Biochemist: The target is a DUF2218 domain-containing protein from Streptomyces: MHISEARIVTERPSRYLVQLCKHFDNKGRHLTHRPRAHALPDVPTDQIHVEWTDSDGVLRLPWGQCTLRATPGSLHVRVEAEDQENLGRLQELVTTHIGRFSRRNPLRVEWQPSP

The starting nanobody, numbered sequentially along its chain, is: EVQLVESGGGLVQPGGSLRLSCAASGGSVRYATMGWFRQAPGKEREFVAAIRWYDGITAYADSVKGRFTISADNSKNTAYLQMNSLKPEDTAVYYCAKALLPDYDDWGQGTLVTVSS

Backbone model:
């Protein structure tokens, strides 16, 4: 099991948490209802599961899972996977989408391994 | 945020060849699927080819199999589309796209390929 964590400093941690979770929930719905004519054979198309509240979120993928927690001033993100390749996929997924959502006020995502 | 820049389009005679490039900057492509799409005037955008960056597994539209080859150069963060035996029907604007999940989220501005008879 490989684990990595990031603490993202923001005045709007719940907003980004909810935005991220809603975004992936929508992708999960699209993937389960779309033909896979353009998808490669081992891309997960129907295995995105997301649950969230204003302060906590969980994204589950075949690669592993991402948990989010909003606290005052910070969004905490933890990713975990069975191998380093899948951990890297989760890190890139989160980093890319946080960047997209914070274009006007760029947020810094710095990943740390967990002891 | 990743930016995708296509290049290599132009005017070519039927039976000719072109190589398109899609350079990625401002982000990682390591775990992405990179794809090429095309759109002819008055038609819907259609899939051409895709490569999964990590392991090089590819997929092609039936209309281009055997003529087009997609490849990637990790050292340059660039995907290529080698187009051989070009036909007038291949005339279109070609777009590069990136996906971390099956949906393509990032798109380039496109490069025009004209195959004149």
């Amino acid at each position: 099991m490989h684990i990595s964590e990031a603490r993202i400093v923001t005045e709007r941690p719940s907003r980004y948490l909810v935005q991220l979770c809603k975004h992936f929930d929508n992708k999960g719905r699209h993937l389960t209802h779309r033909p896979r004519a353009h998808a490669l054979p081992d891309v997960p198309t129907d295995q995105i599961h997301v649950e969230w509240t204003d302060s906590d979120g969980v994204l589950r993928l075949p690669w592993g899972q991402c948990t989010l927690r909003a606290t005052p001033g910070s969004l905490h993100v933890r990713v975990e996977a069975e191998d380093q390749e899948n951990l890297g996929r989760l890190q890139e997924l989160v980093t890319t989408h946080i960047g997209r959502f914070s274009r006007r006020n760029p947020l810094r995502v710095e990943w740390q391994p967990s002891p | 945020e990743v930016q995708l820049v296509e290049s290599g389009g132009g005017l070519v005679q039927p039976g000719g060849s072109l190589r398109l490039s899609c350079a990625a900057s401002g982000g990682s492509v390591r775990y992405a699927t990179m794809g090429w799409f095309r759109q002819a005037p008055g038609k819907e955008r259609e899939f051409v080819a895709a490569i999964r960056w990590y392991d090089g597994i590819t997929a092609y539209a039936d209309s281009v199999k055997g003529r087009f080859t997609i490849s990637a150069d990790n050292s340059k963060n660039t995907a290529y589309l080698q187009m051989n035996s070009l036909k007038p029907e291949d005339t279109a604007v070609y777009y590069c796209a990136k996906a971390l999940l099956p949906d393509y989220d990032d798109w380039g501005q496109g490069t025009l390929v004209t195959v004149s008879s």

Structural biologist: Every structure and outcome here is a model's prediction, and none is an experimental measurement.

Biochemist: What happens with the nanobody substitutions Tyr54→Ser in CDR2 and Asp105→Glu in CDR3?

Structural biologist: The pair comes out ahead in the prediction and becomes the incumbent, the design to build on. Asp105 has a salt bridge to the target's Lys27 and rests against its Arg100. Glutamate, one methylene longer, forms salt bridges with both and hydrogen-bonds to target His23 and His97. Position 54 only grazes target Arg89 either way. The added reach plausibly helps, though neither substitution is tested alone.

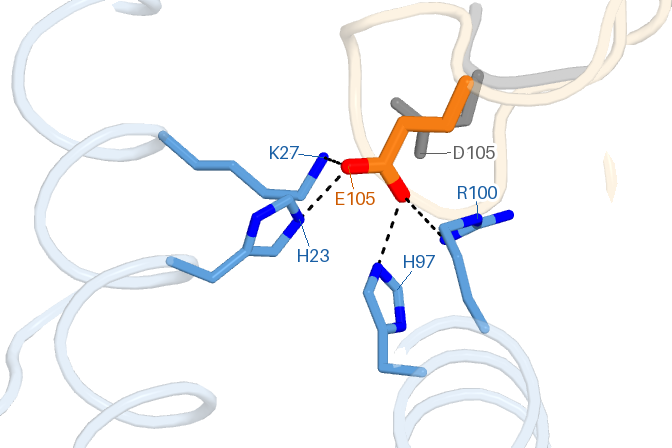
Asp105→Glu, with the old side chain gray, the new one orange, and target His23, Lys27, His97 and Arg100 blue. Dashes in these pictures mark polar contacts in a single prediction; some don't hold up in repeat predictions, and the text doesn't count them.

Biochemist: How about Tyr31→Gln in CDR1 with Pro102→Arg in CDR3?

Structural biologist: That step is predicted to be severely damaging, so the incumbent stays. Tyr31 lies along a target helix at Glu85, Gly88, Arg89 and Glu92, while Pro102 meets target Val43 and Thr45. The variant cannot be placed reliably. Either losing the aromatic face or adding a bulky charge could be responsible.

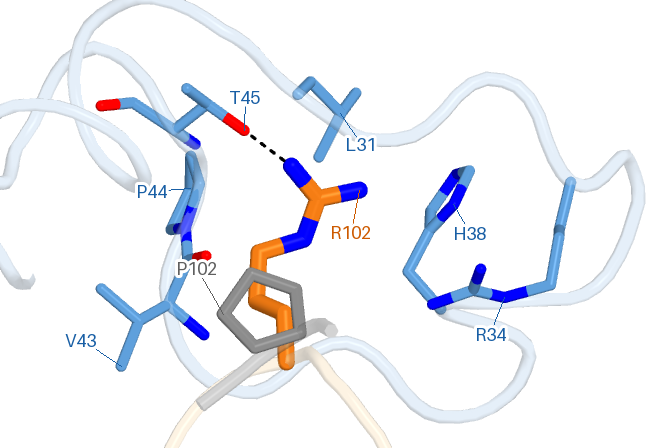
Pro102→Arg, with target residues including Arg34, Val43 and Thr45.

Biochemist: And Leu100→Arg in CDR3?

Structural biologist: It comes out far behind in the prediction and is dropped. Leu100 sits against target Glu92, Leu93 and Thr96, and with arginine no dependable binding mode emerges. I infer that this helical patch suits a compact nonpolar side chain, despite the nearby glutamate.

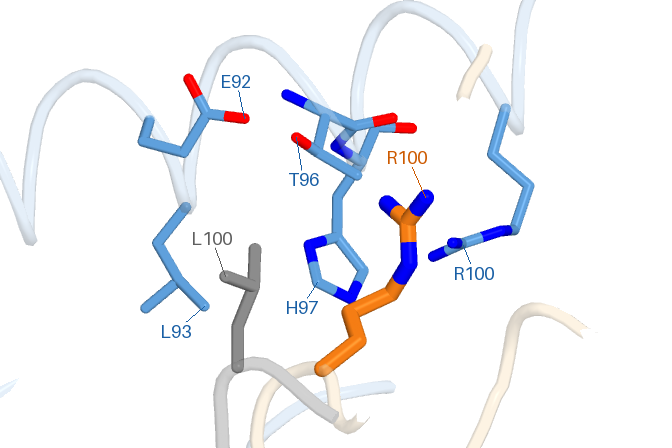
Leu100→Arg laid onto the earlier pose, with target Glu92, Leu93, Thr96, His97 and Arg100.

Biochemist: What do Leu101→Phe and Tyr104→Glu do together in CDR3?

Structural biologist: They are predicted to be tolerated, without displacing the incumbent. Phe101 keeps leucine's contacts with target Phe24, Lys27, Trp63 and Leu93, adding Ile48 and Leu61. Where Tyr104 skims target Arg34, Glu104 engages His23, Lys27, His97 and Arg100. However, the nanobody shifts, and its Arg52 and Lys98 lose salt bridges to target Asp42 and Glu92, respectively. Gains and losses may cancel.

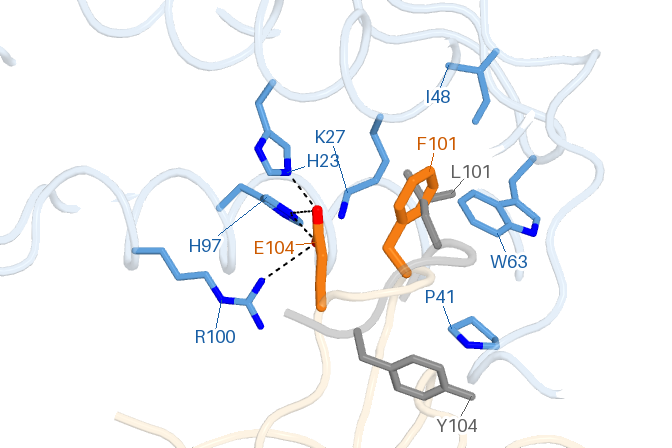
Leu101→Phe and Tyr104→Glu, with target residues including Lys27, Ile48, Trp63 and Arg100.

Biochemist: What about Ile57→Val in CDR2 with Pro102→Asn?

Structural biologist: This step is predicted to be advantageous, and both substitutions are kept. Asn102 still touches target Val43 and adds hydrogen bonds with Asp42 and Val43, using both its side chain and its backbone. Proline has no hydrogen-bond donor to offer that loop. Val57 settles against target Leu40, whereas isoleucine brushed Pro41. The binder's Leu101 also gains a backbone hydrogen bond to target Lys27, although binder Arg52 loses its salt bridge.

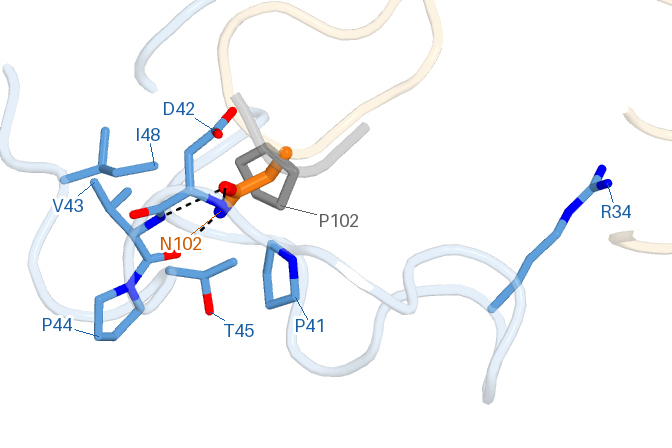
Pro102→Asn, with target residues including Asp42, Val43 and Thr45.

Biochemist: How do Asp103→Pro and Asp106→Gly fare in CDR3?

Structural biologist: They fall far behind in the prediction and are discarded. Asp103 pairs with target Lys27, while Asp106 only skirts target Thr96 and Arg103. No trustworthy complex emerges. Removing acids beside a basic surface could matter, as could reshaping the loop with rigid proline and flexible glycine.

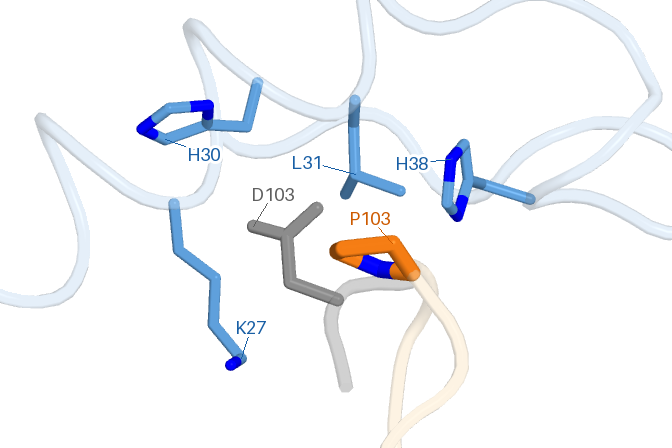
Asp103→Pro, with target Lys27, His30, Leu31 and His38.

Biochemist: And Asn102→Ile with Glu105→Asp?

Structural biologist: The combination is predicted to be damaging, so the incumbent holds. Ile102 touches target Lys27, Arg36, Val43 and Ile48 but lacks asparagine's hydrogen bonds. Asp105 retains only the Lys27 salt bridge, and binder Leu101 loses contact with target Lys27 and Leu93. Both substitutions remove polar interactions, so either may contribute.

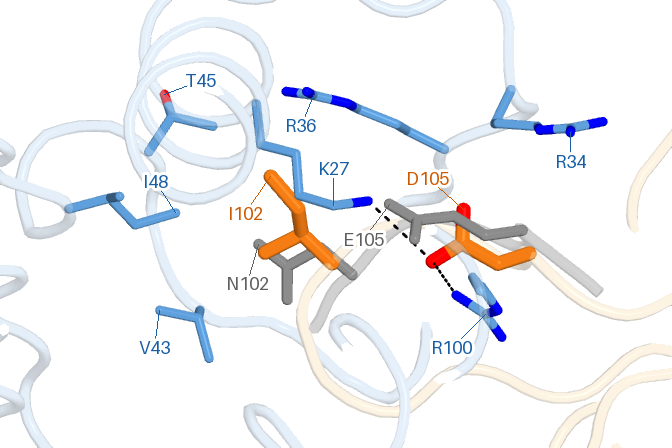
Asn102→Ile and Glu105→Asp, with target residues including Lys27, Arg36, Val43 and Arg100.

Biochemist: What comes of Leu101→Lys with Tyr104→Glu?

Structural biologist: The prediction puts it far behind, and it is rejected. Leu101 nestles among target Phe24, Val43, Ile48, Leu61, Trp63 and Leu93, while Tyr104 hardly reaches target Ala37. The variant has no reliable placement. Burying lysine's charge in that hydrophobic pocket is the likelier problem, since Glu104 was tolerated alongside Phe101, albeit in an earlier incumbent.

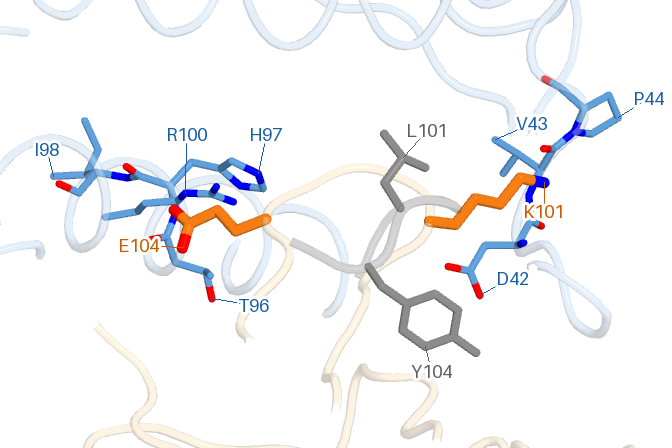
Leu101→Lys and Tyr104→Glu laid onto the earlier pose, with target residues including Asp42, Val43, His97 and Arg100.

Biochemist: What about Asn102→Asp alone?

Structural biologist: It comes out behind in the prediction, so asparagine stays. Aspartate still touches target Val43 and gains a backbone hydrogen bond to Arg36, but the bonds to Asp42 and Val43 disappear. Its shape is similar, yet it cannot donate to backbone carbonyls, which suggests that the amide matters. Repulsion from target Asp42 may also contribute.

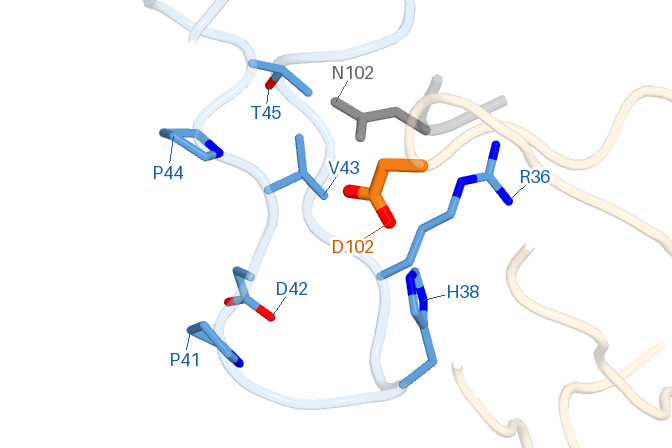
Asn102→Asp, with target residues including Arg36, Asp42 and Val43.

Biochemist: And Ser28→Thr in CDR1?

Structural biologist: That is predicted to be tolerated, leaving the incumbent unchanged. Threonine's extra methyl turns a glancing contact with target Glu92 into a closer one, with no evident benefit.

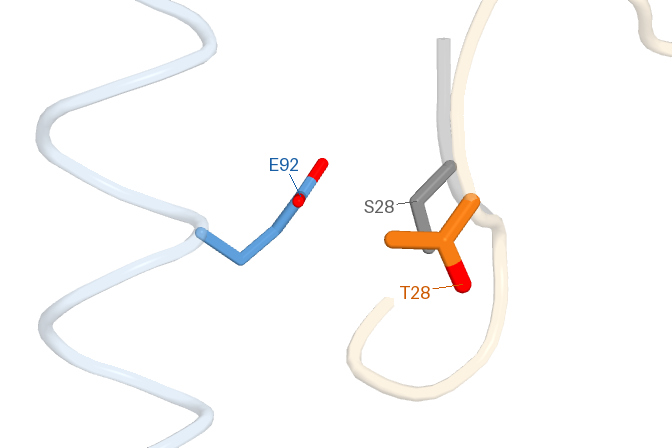
Ser28→Thr beside target Glu92.

Biochemist: How does Leu101→Met compare?

Structural biologist: It comes out level in the prediction, and leucine is retained. Methionine keeps the hydrogen bond to target Lys27 and the pocket contacts except Ile48. Binder Asn102 trades its backbone bond to target Asp42 for contact with Pro41. A flexible hydrophobic side chain seems an adequate replacement.

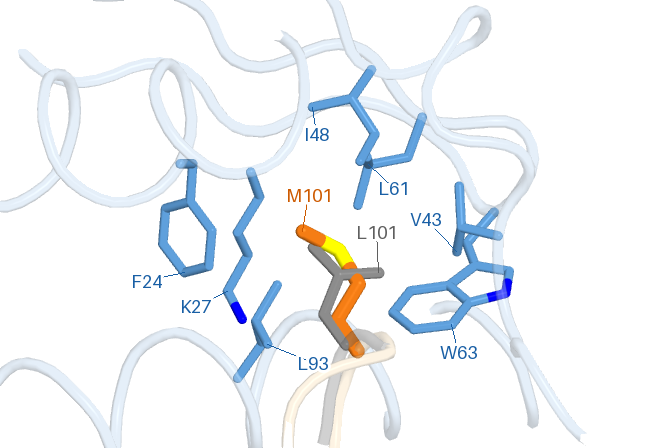
Leu101→Met, with target residues including Phe24, Ile48, Trp63 and Leu93.

Biochemist: What does Tyr104→Lys do?

Structural biologist: It is predicted to be highly damaging and is set aside. Tyr104 has only a faint contact with target Ala37, which doesn't explain why the variant lacks a credible pose. Repulsion from target Lys27 and Arg100 is possible, given that glutamate here could reach both.

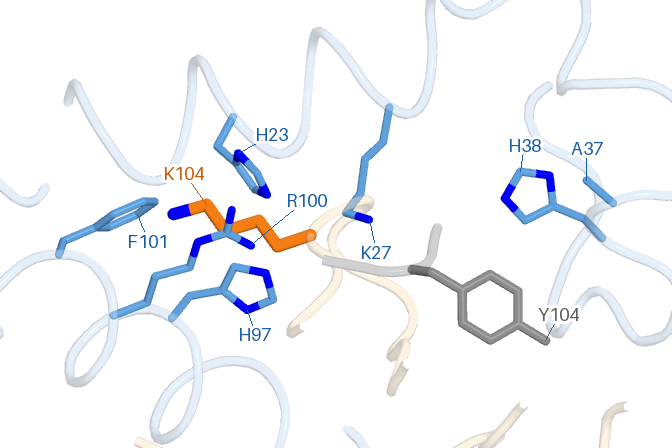
Tyr104→Lys laid onto the earlier pose, with target residues including Lys27, Ala37 and Arg100.

Biochemist: And Leu100→Ile?

Structural biologist: The prediction is about even, so the incumbent remains. Isoleucine gives up the packing against target Glu92, Leu93 and Thr96 and makes a backbone hydrogen bond to Lys27. Neighboring binder residues gain contacts with target Pro35, Asp42 and Thr45, which may compensate.

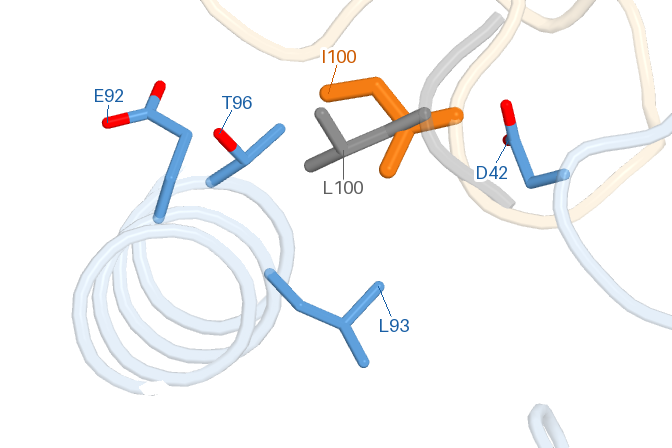
Leu100→Ile, with target Asp42, Glu92, Leu93 and Thr96.

Biochemist: What about Tyr31→Leu with Glu105→Ser?

Structural biologist: This step lands far behind in the prediction and is not kept. Leu31 retains target Glu85 and Arg89 but loses Gly88 and Glu92. Short, neutral Ser105 loses glutamate's salt bridges and histidine hydrogen bonds, merely brushing target Thr96 and Arg100. The nanobody shifts, and its Leu101 leaves target Trp63. The cost cannot be assigned to either substitution alone.

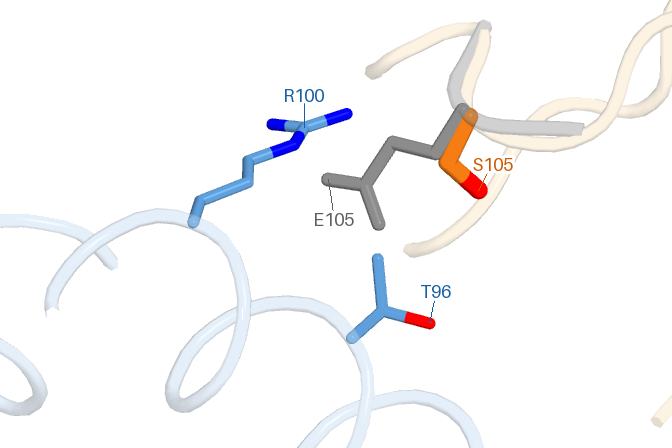
Glu105→Ser, with the old binder laid onto the new pose beside target Thr96 and Arg100.

Biochemist: How does Arg52→Lys in CDR2 fare?

Structural biologist: It is predicted to be advantageous and joins the incumbent. Arg52 by now only grazes target Leu40 and Pro41. Lysine lies against Leu40, hydrogen-bonds to the Pro41 backbone and forms a salt bridge with Asp42, which also gains a hydrogen bond from binder Thr33. The charge is unchanged, so the smaller tip probably fits this loop better.

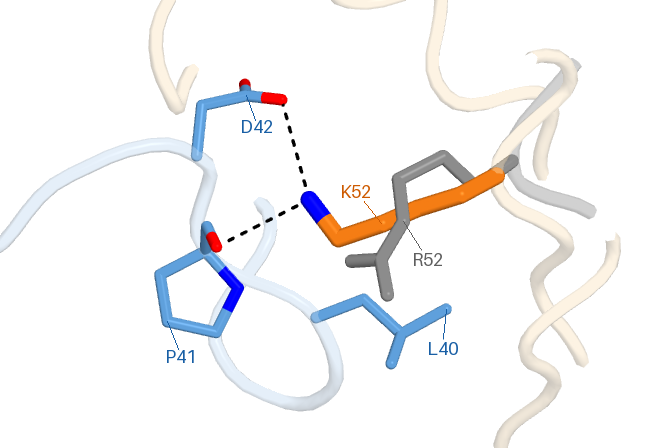
Arg52→Lys, with target Leu40, Pro41 and Asp42.

Biochemist: And Val57→Gly?

Structural biologist: Glycine comes out ahead in the prediction and is carried forward. In this incumbent, position 57 has only marginal contact with target Leu40, before and after, so the contacts don't explain the gain.

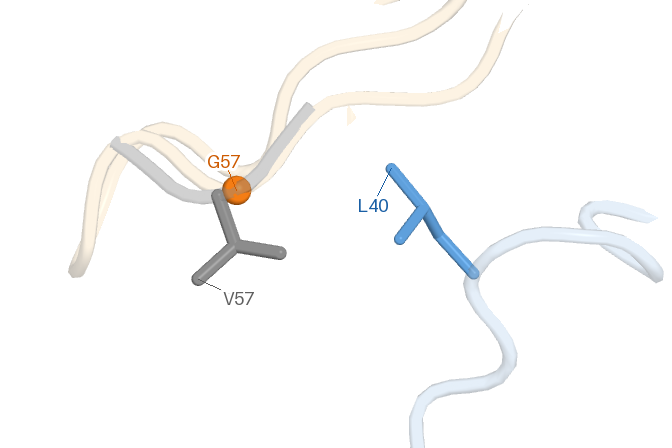
Val57→Gly beside target Leu40.

Biochemist: What about Gly27→Ala in CDR1?

Structural biologist: It is predicted to be damaging, so glycine stays. Gly27 has no persistent target contact, and alanine just reaches target Glu92. Binder Arg30 gains a salt bridge to target Glu85, but binder Glu1 loses one to Arg103, and binder Lys52 loses a hydrogen bond to the Leu40 backbone. The cost may be indirect, through altered loop geometry.

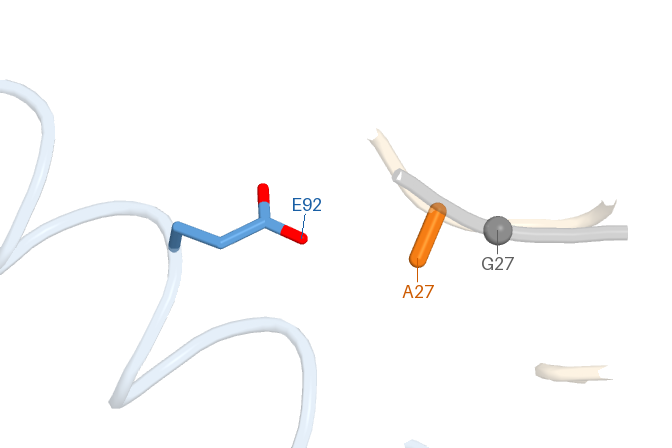
Gly27→Ala beside target Glu92.

Biochemist: What happens with Leu101→Phe on its own?

Structural biologist: It comes out far behind in the prediction, and leucine remains. Phenylalanine adds a backbone hydrogen bond to target Asp42 but loses Phe24 and Trp63. It reached both when it was tolerated alongside Glu104, in a shifted pose of an earlier design. The rigid ring's fit therefore seems to depend on its surroundings.

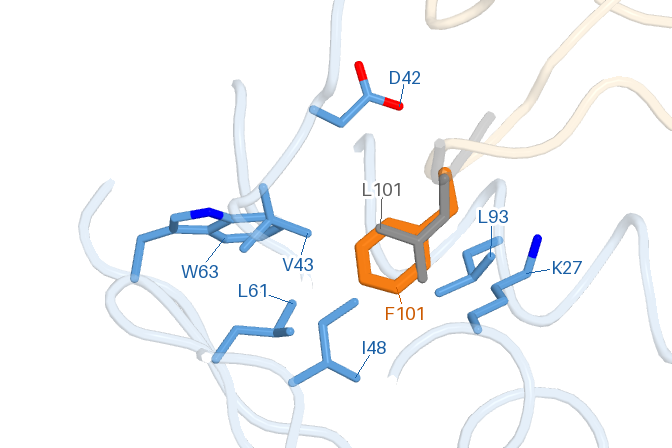
Leu101→Phe, with target residues including Lys27, Asp42, Trp63 and Leu93.

Biochemist: And Ser28→Thr with Val29→Ile in CDR1?

Structural biologist: The pair is predicted to be damaging and is not adopted. Thr28 gains packing and a backbone hydrogen bond with target Glu92, which also pairs with binder Lys98. Meanwhile, binder Lys52 loses its hydrogen bond to target Leu40, and binder Ala59 leaves target Ala39. Position 29 has no lasting target contact either way. Since Thr28 alone was tolerated earlier, the larger Ile29 may disturb the loop.

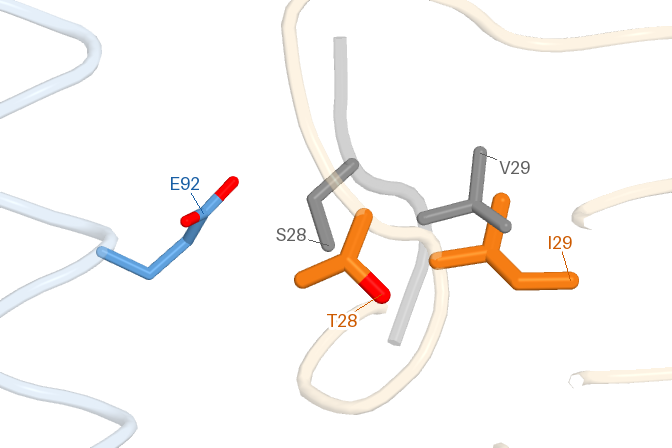
Ser28→Thr and Val29→Ile, with target Glu92.

Biochemist: Which design is best overall?

Structural biologist: The incumbent carrying Arg52→Lys, Tyr54→Ser, Ile57→Gly, Pro102→Asn and Asp105→Glu comes out far ahead of the start in the prediction, with a confidently modelled interface. Its sequence is: EVQLVESGGGLVQPGGSLRLSCAASGGSVRYATMGWFRQAPGKEREFVAAIKWSDGGTAYADSVKGRFTISADNSKNTAYLQMNSLKPEDTAVYYCAKALLNDYEDWGQGTLVTVSS

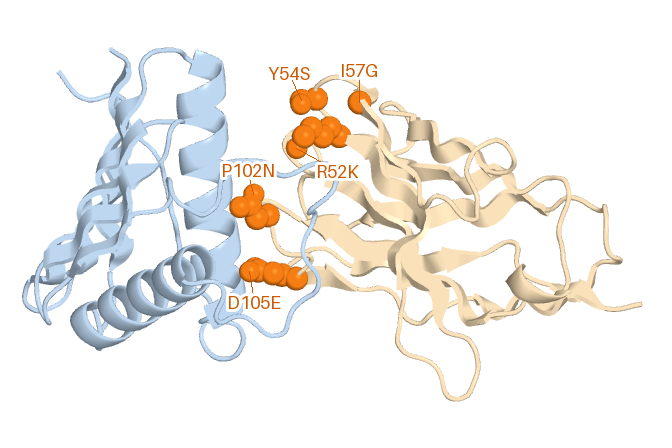
The whole final complex, with the target pale blue, the binder pale orange, and side chains that differ from the start as orange spheres.

Biochemist: So what does this target want from a binder?

Structural biologist: The predictions favor a CDR3 with a nonpolar center and polar partners around it. Leucine or methionine at binder position 101 suits the target pocket around Phe24 and Trp63, with leucine or isoleucine at 100. Asn102 supplies hydrogen bonds to the target loop at Asp42 and Val43. The binder's acidic Asp103, Glu105 and Asp106 face target Lys27, Arg36 and Arg100, and glutamate at 105 is long enough to reach His23 and His97 too.

Outside CDR3, they favor Lys52 against target Leu40 and Asp42, and glycine at binder positions 27 and 57. Tyr31 covers the target helix and looks worth keeping, though it is never changed alone.

They disfavor positive charge at binder positions 100 and 104, and probably 101, along with phenylalanine at 101 in the final loop and loss of the amide at 102. Steps that strip the CDR3 acids also fare poorly, and extra contacts at the edge of CDR1 bring no predicted gain.